Designing a minibinder for an archaeal nascent polypeptide-associated complex protein

The target is the nascent polypeptide-associated complex protein of Methanococcus aeolicus.

Target sequence: MFPGRMNPKMMRQMQKMMSDMGMDSKDIKVLKITMELEDKIMVFEKPKVQVMDVMGNKTYTITGRAKNIKKDDIKAEQKEQIKDEEVKLDITKEDIEMVVNQCEVSEEEAKKVLEECNGDIAEAILKLSQ

Starting binder: SNGAFVPILLFPRKELDAVVKMGFEDMAKDIIRQLNETSDPDEITRLASNLQYVVAFAYVEYEMEKARNQ

Predicted starting complex, target first:
């Protein structure tokens, strides 16, 4: 019977009992964890992550330094990056004409679908063929 | 910049329920109290590991008791 407060001997005994049942915490290699909360994003780079399989249920313990990014800052950075990527990821007239000719749709509709598919012509054609 | 060193522990609801049902709630609360009182990474890591084991042990005890009562 374990009391309300755990001393080191009791903890070691509990850990040994779990180990004897094959329920040890195991390290897994994780490069990055991103947690999106309502008001911020938490980023852990190379955290310590331990997993325990308890009768078919996996539990995870994450420890490490968290970088907190406010969503206002993220929106500003994403707006700047989107601006730069629009210059790089320009949907060309040739792409629009290909979708128009292949699917017999208007240029505006072809452009809209290509934008939804991030410029992927094959995906755009598949969507319009339905 | 560097952020605070923190623990994140993800437990299934049924394991947390077992902590309460099997009488380990005070033990878990004591570990959580200690986690709230320290900023030392080694202590945080040790206490987080201890909490993981306490919750897992409570769940194992709950399932074993449930099987004996059926």

All structures and outcomes here come from comparing computed models of the interface, not from measurement.

Q: The first trial tests D26L/M27L/N50T against the starting binder, our initial reference. Binder Asp26 rests on target Gly4, Met27 meets Phe2 and Met6 and bonds to Gly4's backbone, and Asn50 contacts Met11 and hydrogen-bonds to Gln15. What happens?

A: The combination is predicted to be deleterious. The bonds to target Gly4 and Gln15 vanish, as does a backbone bond to Tyr60 elsewhere. These losses may explain the result, though no single mutation can be blamed.

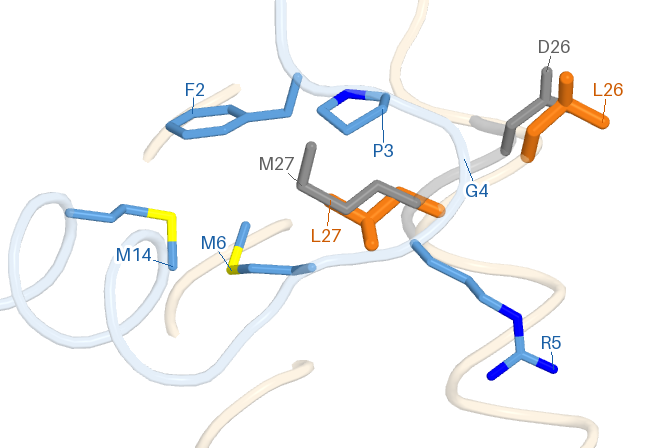
M27L and D26L near target Phe2, Gly4 and Met6, with old side chains gray, new ones orange and target residues blue. The close-ups each come from a single predicted structure, whose polar contacts are dashed; the text counts only contacts that most of the models share.

Q: What about A4P/L9H? Binder Ala4 makes a backbone hydrogen bond with target Ala66, and Leu9, on the binder's strand, lies against target Thr61.

A: This pair is predicted to be slightly beneficial and becomes the reference. Both contacts persist, and binder Gln52 gains a bond to target Gln50's backbone. Proline may stiffen the loop, or histidine may better suit the polar threonine.

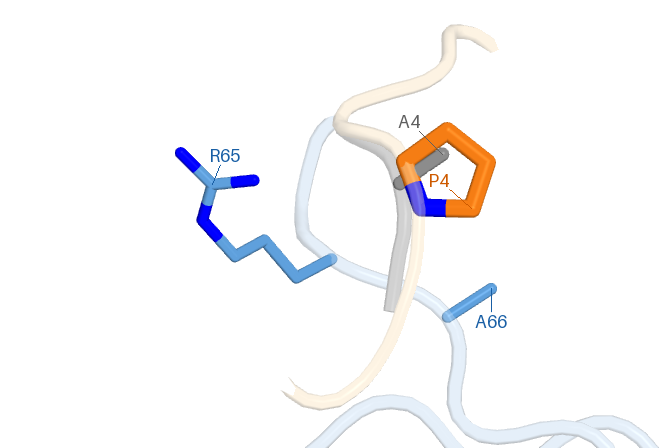
A4P beside target Arg65 and Ala66.

Q: Binder Pro4 bonds to target Ala66, while Gln52, in the third helix, hydrogen-bonds to target Ser25, Gln50, Thr59 and Thr61. How does P4W/Q52F fare?

A: It is predicted to be strongly deleterious, and the binder cannot be placed reliably. Phenylalanine cannot supply glutamine's hydrogen bonds, a plausible cause, although the bulky tryptophan may contribute.

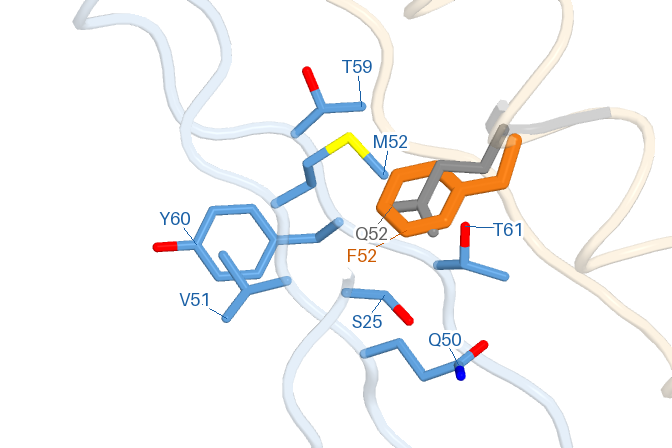
Q52F among target Ser25, Thr59 and Thr61.

Q: F5W/I8F/Q52H changes that glutamine and two binder strand residues: Phe5, lying along target Thr63 to Arg65, and Ile8, against target Met35, Phe44 and Ile62. What follows?

A: The predicted effect is strongly deleterious. His52 still bonds to target Thr59 and Thr61, but not Ser25 or Gln50, and Phe8 loses Phe44. Backbone bonds to target Ala66 and Tyr60 also go, suggesting that the larger side chains disturb the strand pairing.

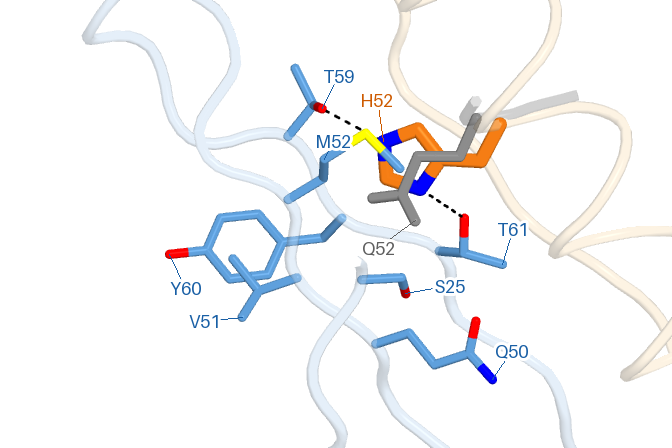
Q52H with target Ser25, Gln50, Thr59 and Thr61.

Q: Binder Met64, late in the third helix, has no consistent target partner. What does M64K do?

A: It is predicted to be neutral and is not kept. Lys64 only grazes target Met21, so this position probably lies too near the rim to matter much.

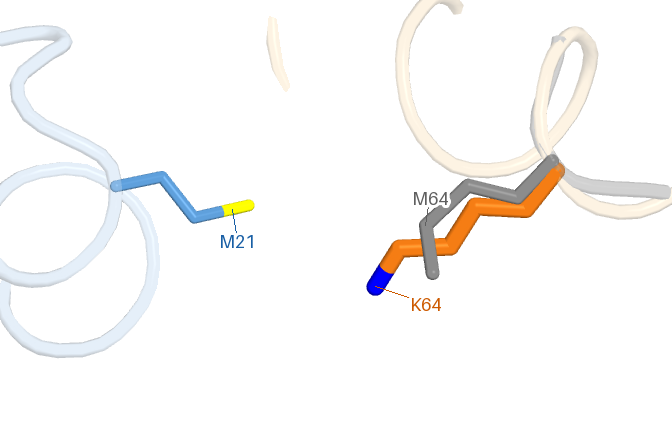
M64K near target Met21, with the old binder overlaid on the new pose.

Q: In the same helix, binder Ala48 just brushes target Thr61 and Thr63. How does A48N compare?

A: This single mutation is predicted to be strongly deleterious. Asn48 hydrogen-bonds to target Thr63, but the binder's strand loses Met35 and Phe44 and picks up target Asn118 and Asp120. There seems to be too little room for asparagine without rearranging the interface.

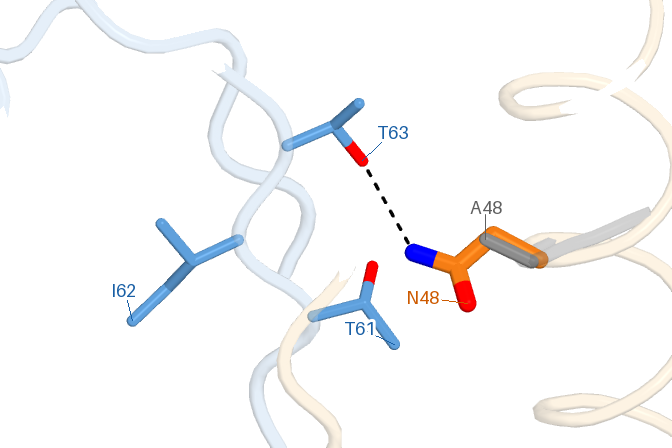
A48N by target Thr61 and Thr63, with the old binder overlaid on the new pose.

Q: Binder Gly3 bonds through its backbone to target Arg65, Asp30 touches target Arg5, and Gln52 holds its polar network. What comes of G3Q/D30V/Q52N?

A: The set is predicted to be strongly deleterious, leaving no trustworthy binding arrangement. Asparagine keeps glutamine's amide but may be too short for the same partners. The other two mutations could also be responsible.

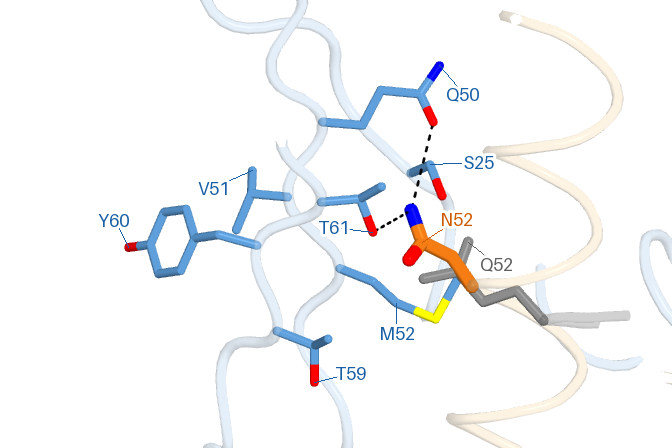
Q52N amid target Ser25, Gln50, Thr59 and Thr61.

Q: What if P4A restores alanine where binder Pro4 bonds to target Ala66?

A: The reversal is predicted to be neutral, so proline stays. The backbone bond survives, and the binder's first residues reach target Asn68. This hints that the earlier slight gain owes more to L9H.

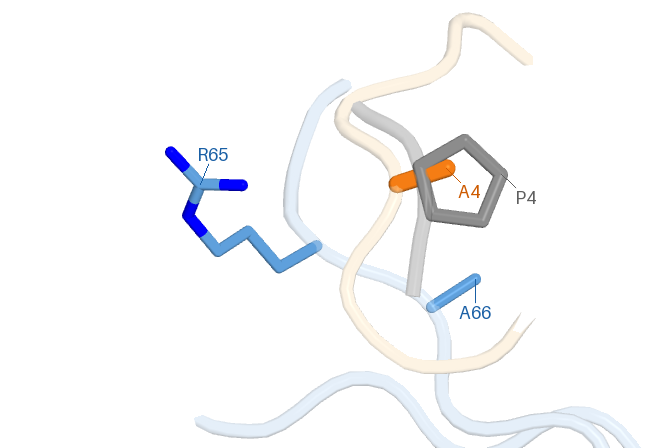
P4A next to target Arg65 and Ala66.

Q: Binder Asn50 meets target Met11 and Gln15, and Phe57 nestles against Met14, Met17 and Met18 in the same helical stretch. What is the effect of N50W/F57R?

A: The pair is predicted to be strongly deleterious, with no dependable model of the complex. Putting a charge among greasy methionines is probably costly, and tryptophan may add crowding.

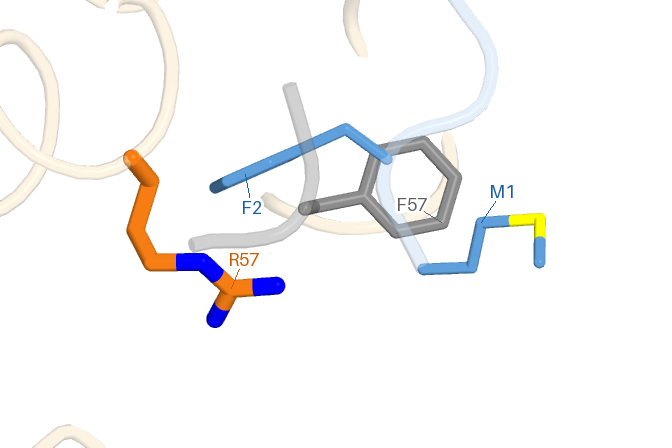
F57R with target Met1 and Phe2, the old binder superimposed on the new pose.

Q: I8V removes one carbon from binder Ile8, which sits against target Met35, Phe44 and Ile62. Does it matter?

A: Yes, it is predicted to be beneficial and joins the reference. Val8 keeps the same partners and the backbone bond to target Ile62, so the contacts do not explain the gain. Valine favors strands and may simply fit more comfortably.

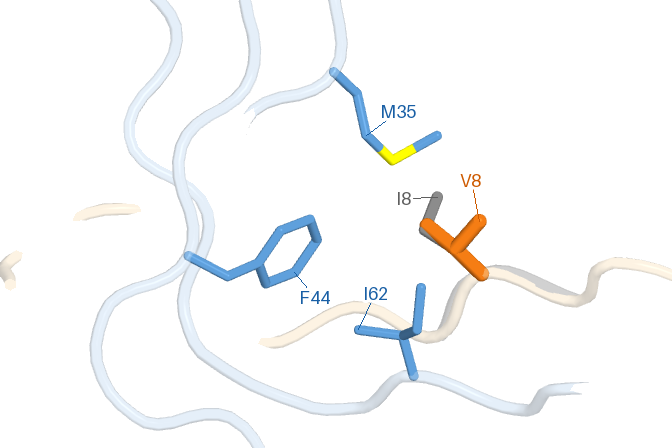
I8V against target Met35, Phe44 and Ile62.

Q: Binder Gly3 bonds to target Arg65, Asp26 skims target Gly4, and Gln52 bonds to its serine and threonine partners. Where does G3K/D26S/Q52F lead?

A: The result is predicted to be strongly deleterious. Lys3 adds contact with target Lys67, Ser26 rests on Gly4, and Phe52 touches glutamine's former partners without hydrogen-bonding to them. Broad packing appears a poor substitute for those bonds, though Q52F is not tested alone.

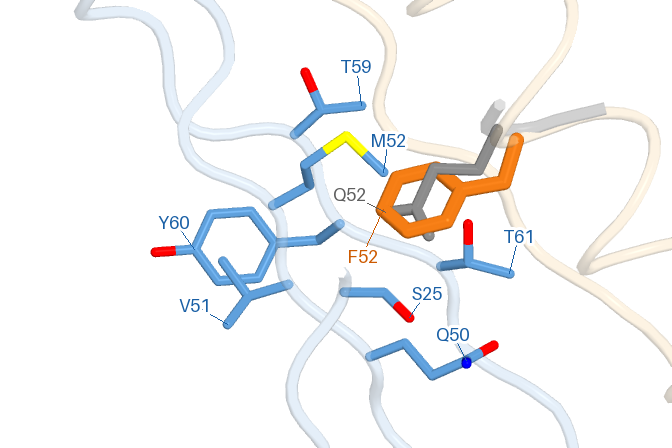
Q52F surrounded by target Ser25, Met52, Thr59 and Thr61.

Q: And G3E/P7A/T45I? Binder Gly3 bonds to target Arg65, Pro7 lightly meets target Ile62 and Thr63, and Thr45 leans on target Lys48.

A: Together these are predicted to be beneficial, and all are carried forward. Glu3 keeps the backbone bond and reaches target Lys67, Ala7 changes little, and Ile45 adds target Thr63. An acid near lysine and extra packing could each help.

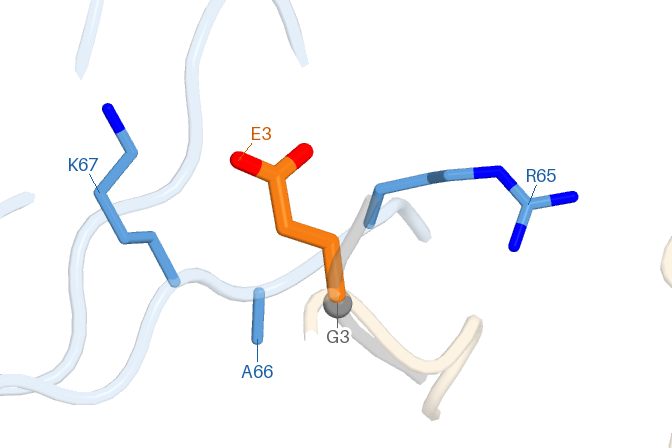
G3E alongside target Arg65, Ala66 and Lys67.

Q: E15V/F24L/M64K alters one residue in each binder helix. Glu15 makes only faint contact with target Val54, Asn57 and Thr59, as does Phe24 with target Met14 and Met64 with target Met21. What changes?

A: The trio is predicted to be slightly beneficial and becomes the reference. Val15 settles against target Asn57, Leu24 against target Phe2, and binder Asp30 forms a salt bridge with target Arg5. Since M64K alone is neutral, the other two are likelier contributors.

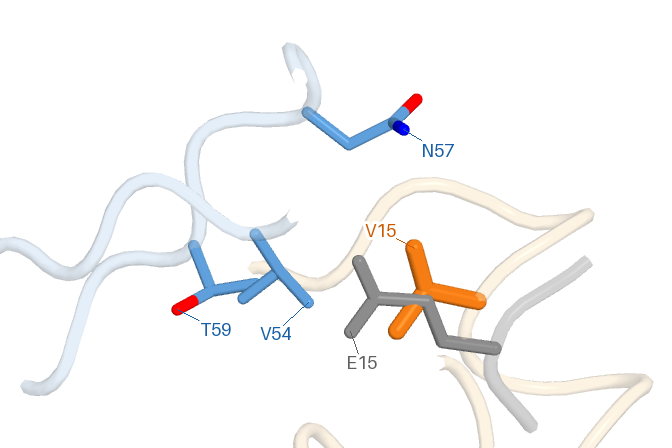
E15V near target Val54, Asn57 and Thr59.

Q: Binder Pro4 bonds to target Ala66, Val8 contacts target Met35 and Phe44, and binder Val54 touches target Met6 and Met14. How does P4M/V8L/V54M do?

A: It is predicted to be neutral, and the reference stands. Met4 and Leu8 preserve their contacts, while Met54 keeps only target Met14. A new backbone bond to target Asn68 may offset the lost bond to Arg65 and salt bridge to Arg5.

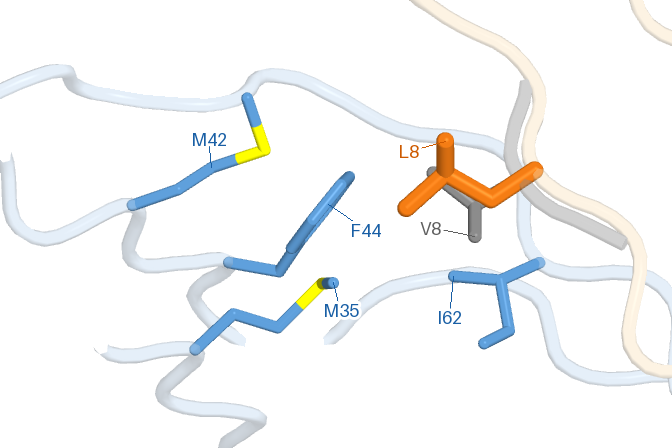
V8L facing target Met35, Phe44 and Ile62.

Q: What does E3Y/P4D do to the binder loop, where Glu3 engages target Arg65 and Lys67 and Pro4 pairs with target Ala66?

A: The prediction is neutral, and neither mutation is kept. Tyr3 lies on target Lys67 without the Arg65 bond, while binder Asn2 bonds to target Asn68, perhaps compensating. Asp4 retains the backbone pairing.

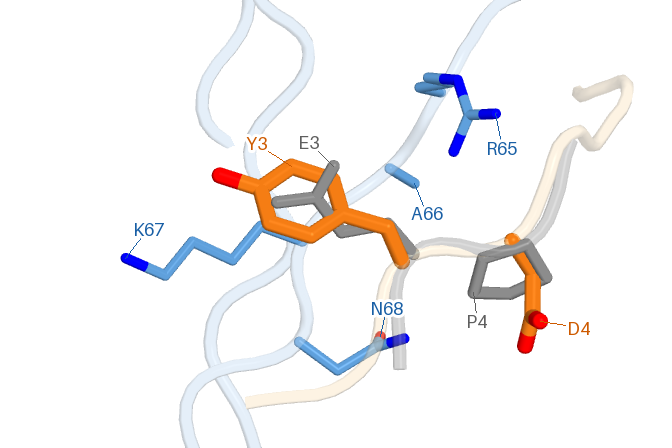
E3Y and P4D along target Arg65 to Asn68.

Q: Binder Gly23 grazes target Phe2. Tyr53 contacts target Gln15, Met18 and Met52 and bonds to Ser25's backbone, while Phe57 covers the target's helical methionines. What results from G23V/Y53S/F57M?

A: It is predicted to be strongly deleterious, and the binder's position becomes uncertain. Removing both aromatic rings probably hollows out the hydrophobic interface, although replacing a loop glycine could also strain the binder.

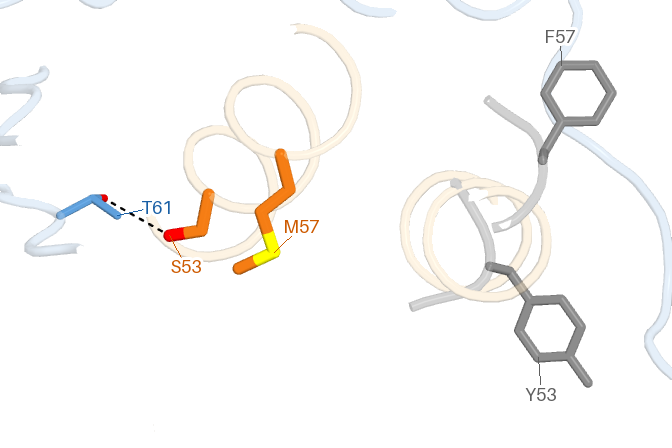
Y53S and F57M with target Thr61, the old binder superimposed on the new pose.

Q: Binder Asn2 sits loosely by target Ala66, Lys67 and Asn68. What about N2E?

A: The mutation is predicted to be neutral and is not adopted. Glu2 hardly meets the target, suggesting a peripheral position, and a new salt bridge from binder Glu3 to target Lys67 brings no net gain.

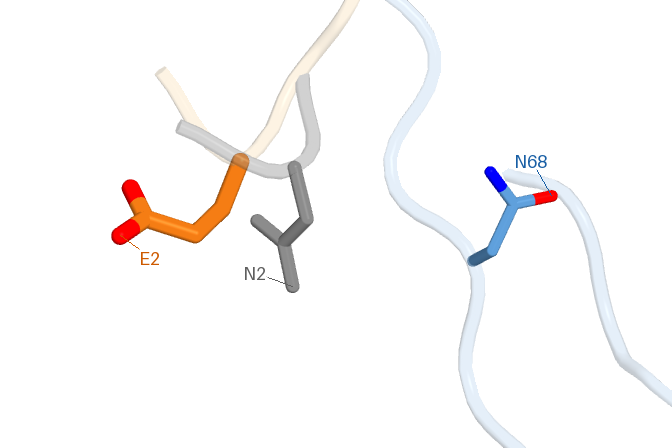
N2E near target Asn68.

The best design carries G3E/A4P/P7A/I8V/L9H/E15V/F24L/T45I/M64K. It is predicted to be far better than the start, with a confidently modelled interface.

Final binder: SNEPFVAVHLFPRKVLDAVVKMGLEDMAKDIIRQLNETSDPDEIIRLASNLQYVVAFAYVEYEKEKARNQ

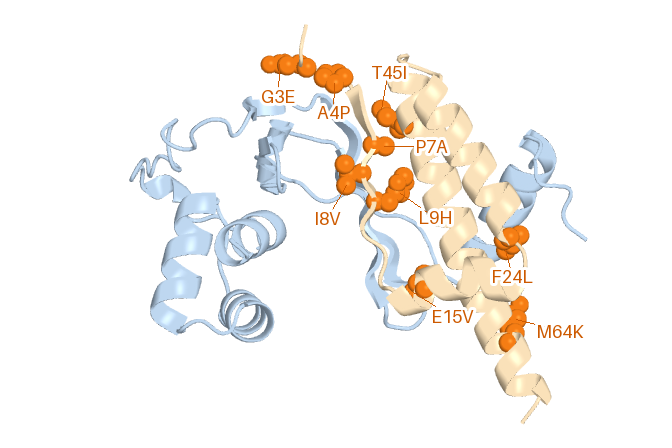
The final complex, with the target pale blue, the binder pale orange and side chains that differ from the start as orange spheres.

The predictions favor a binder that extends the target's sheet, with backbone bonds from binder positions 4, 6, 8 and 10 to target Ala66, Gly64, Ile62 and Tyr60. Position 4 accepts several side chains. Position 8 suits an aliphatic one against target Met35 and Phe44: valine gives the only gain from a lone mutation, and leucine is tolerated in combination.

On the binder's third helix, they favor a small Ala48, a hydrogen-bonding Gln52, and aromatic Tyr53 and Phe57 against the target's methionines. Every trial altering 52, 53 or 57 fares far worse, though always alongside other mutations. Around the edges, binder Glu3, Val15, Leu24 and Ile45 belong to favorable combinations. The models argue against crowding position 48, removing the aromatic rings, placing charge among the methionines, or trading the glutamine's hydrogen bonds for bulk.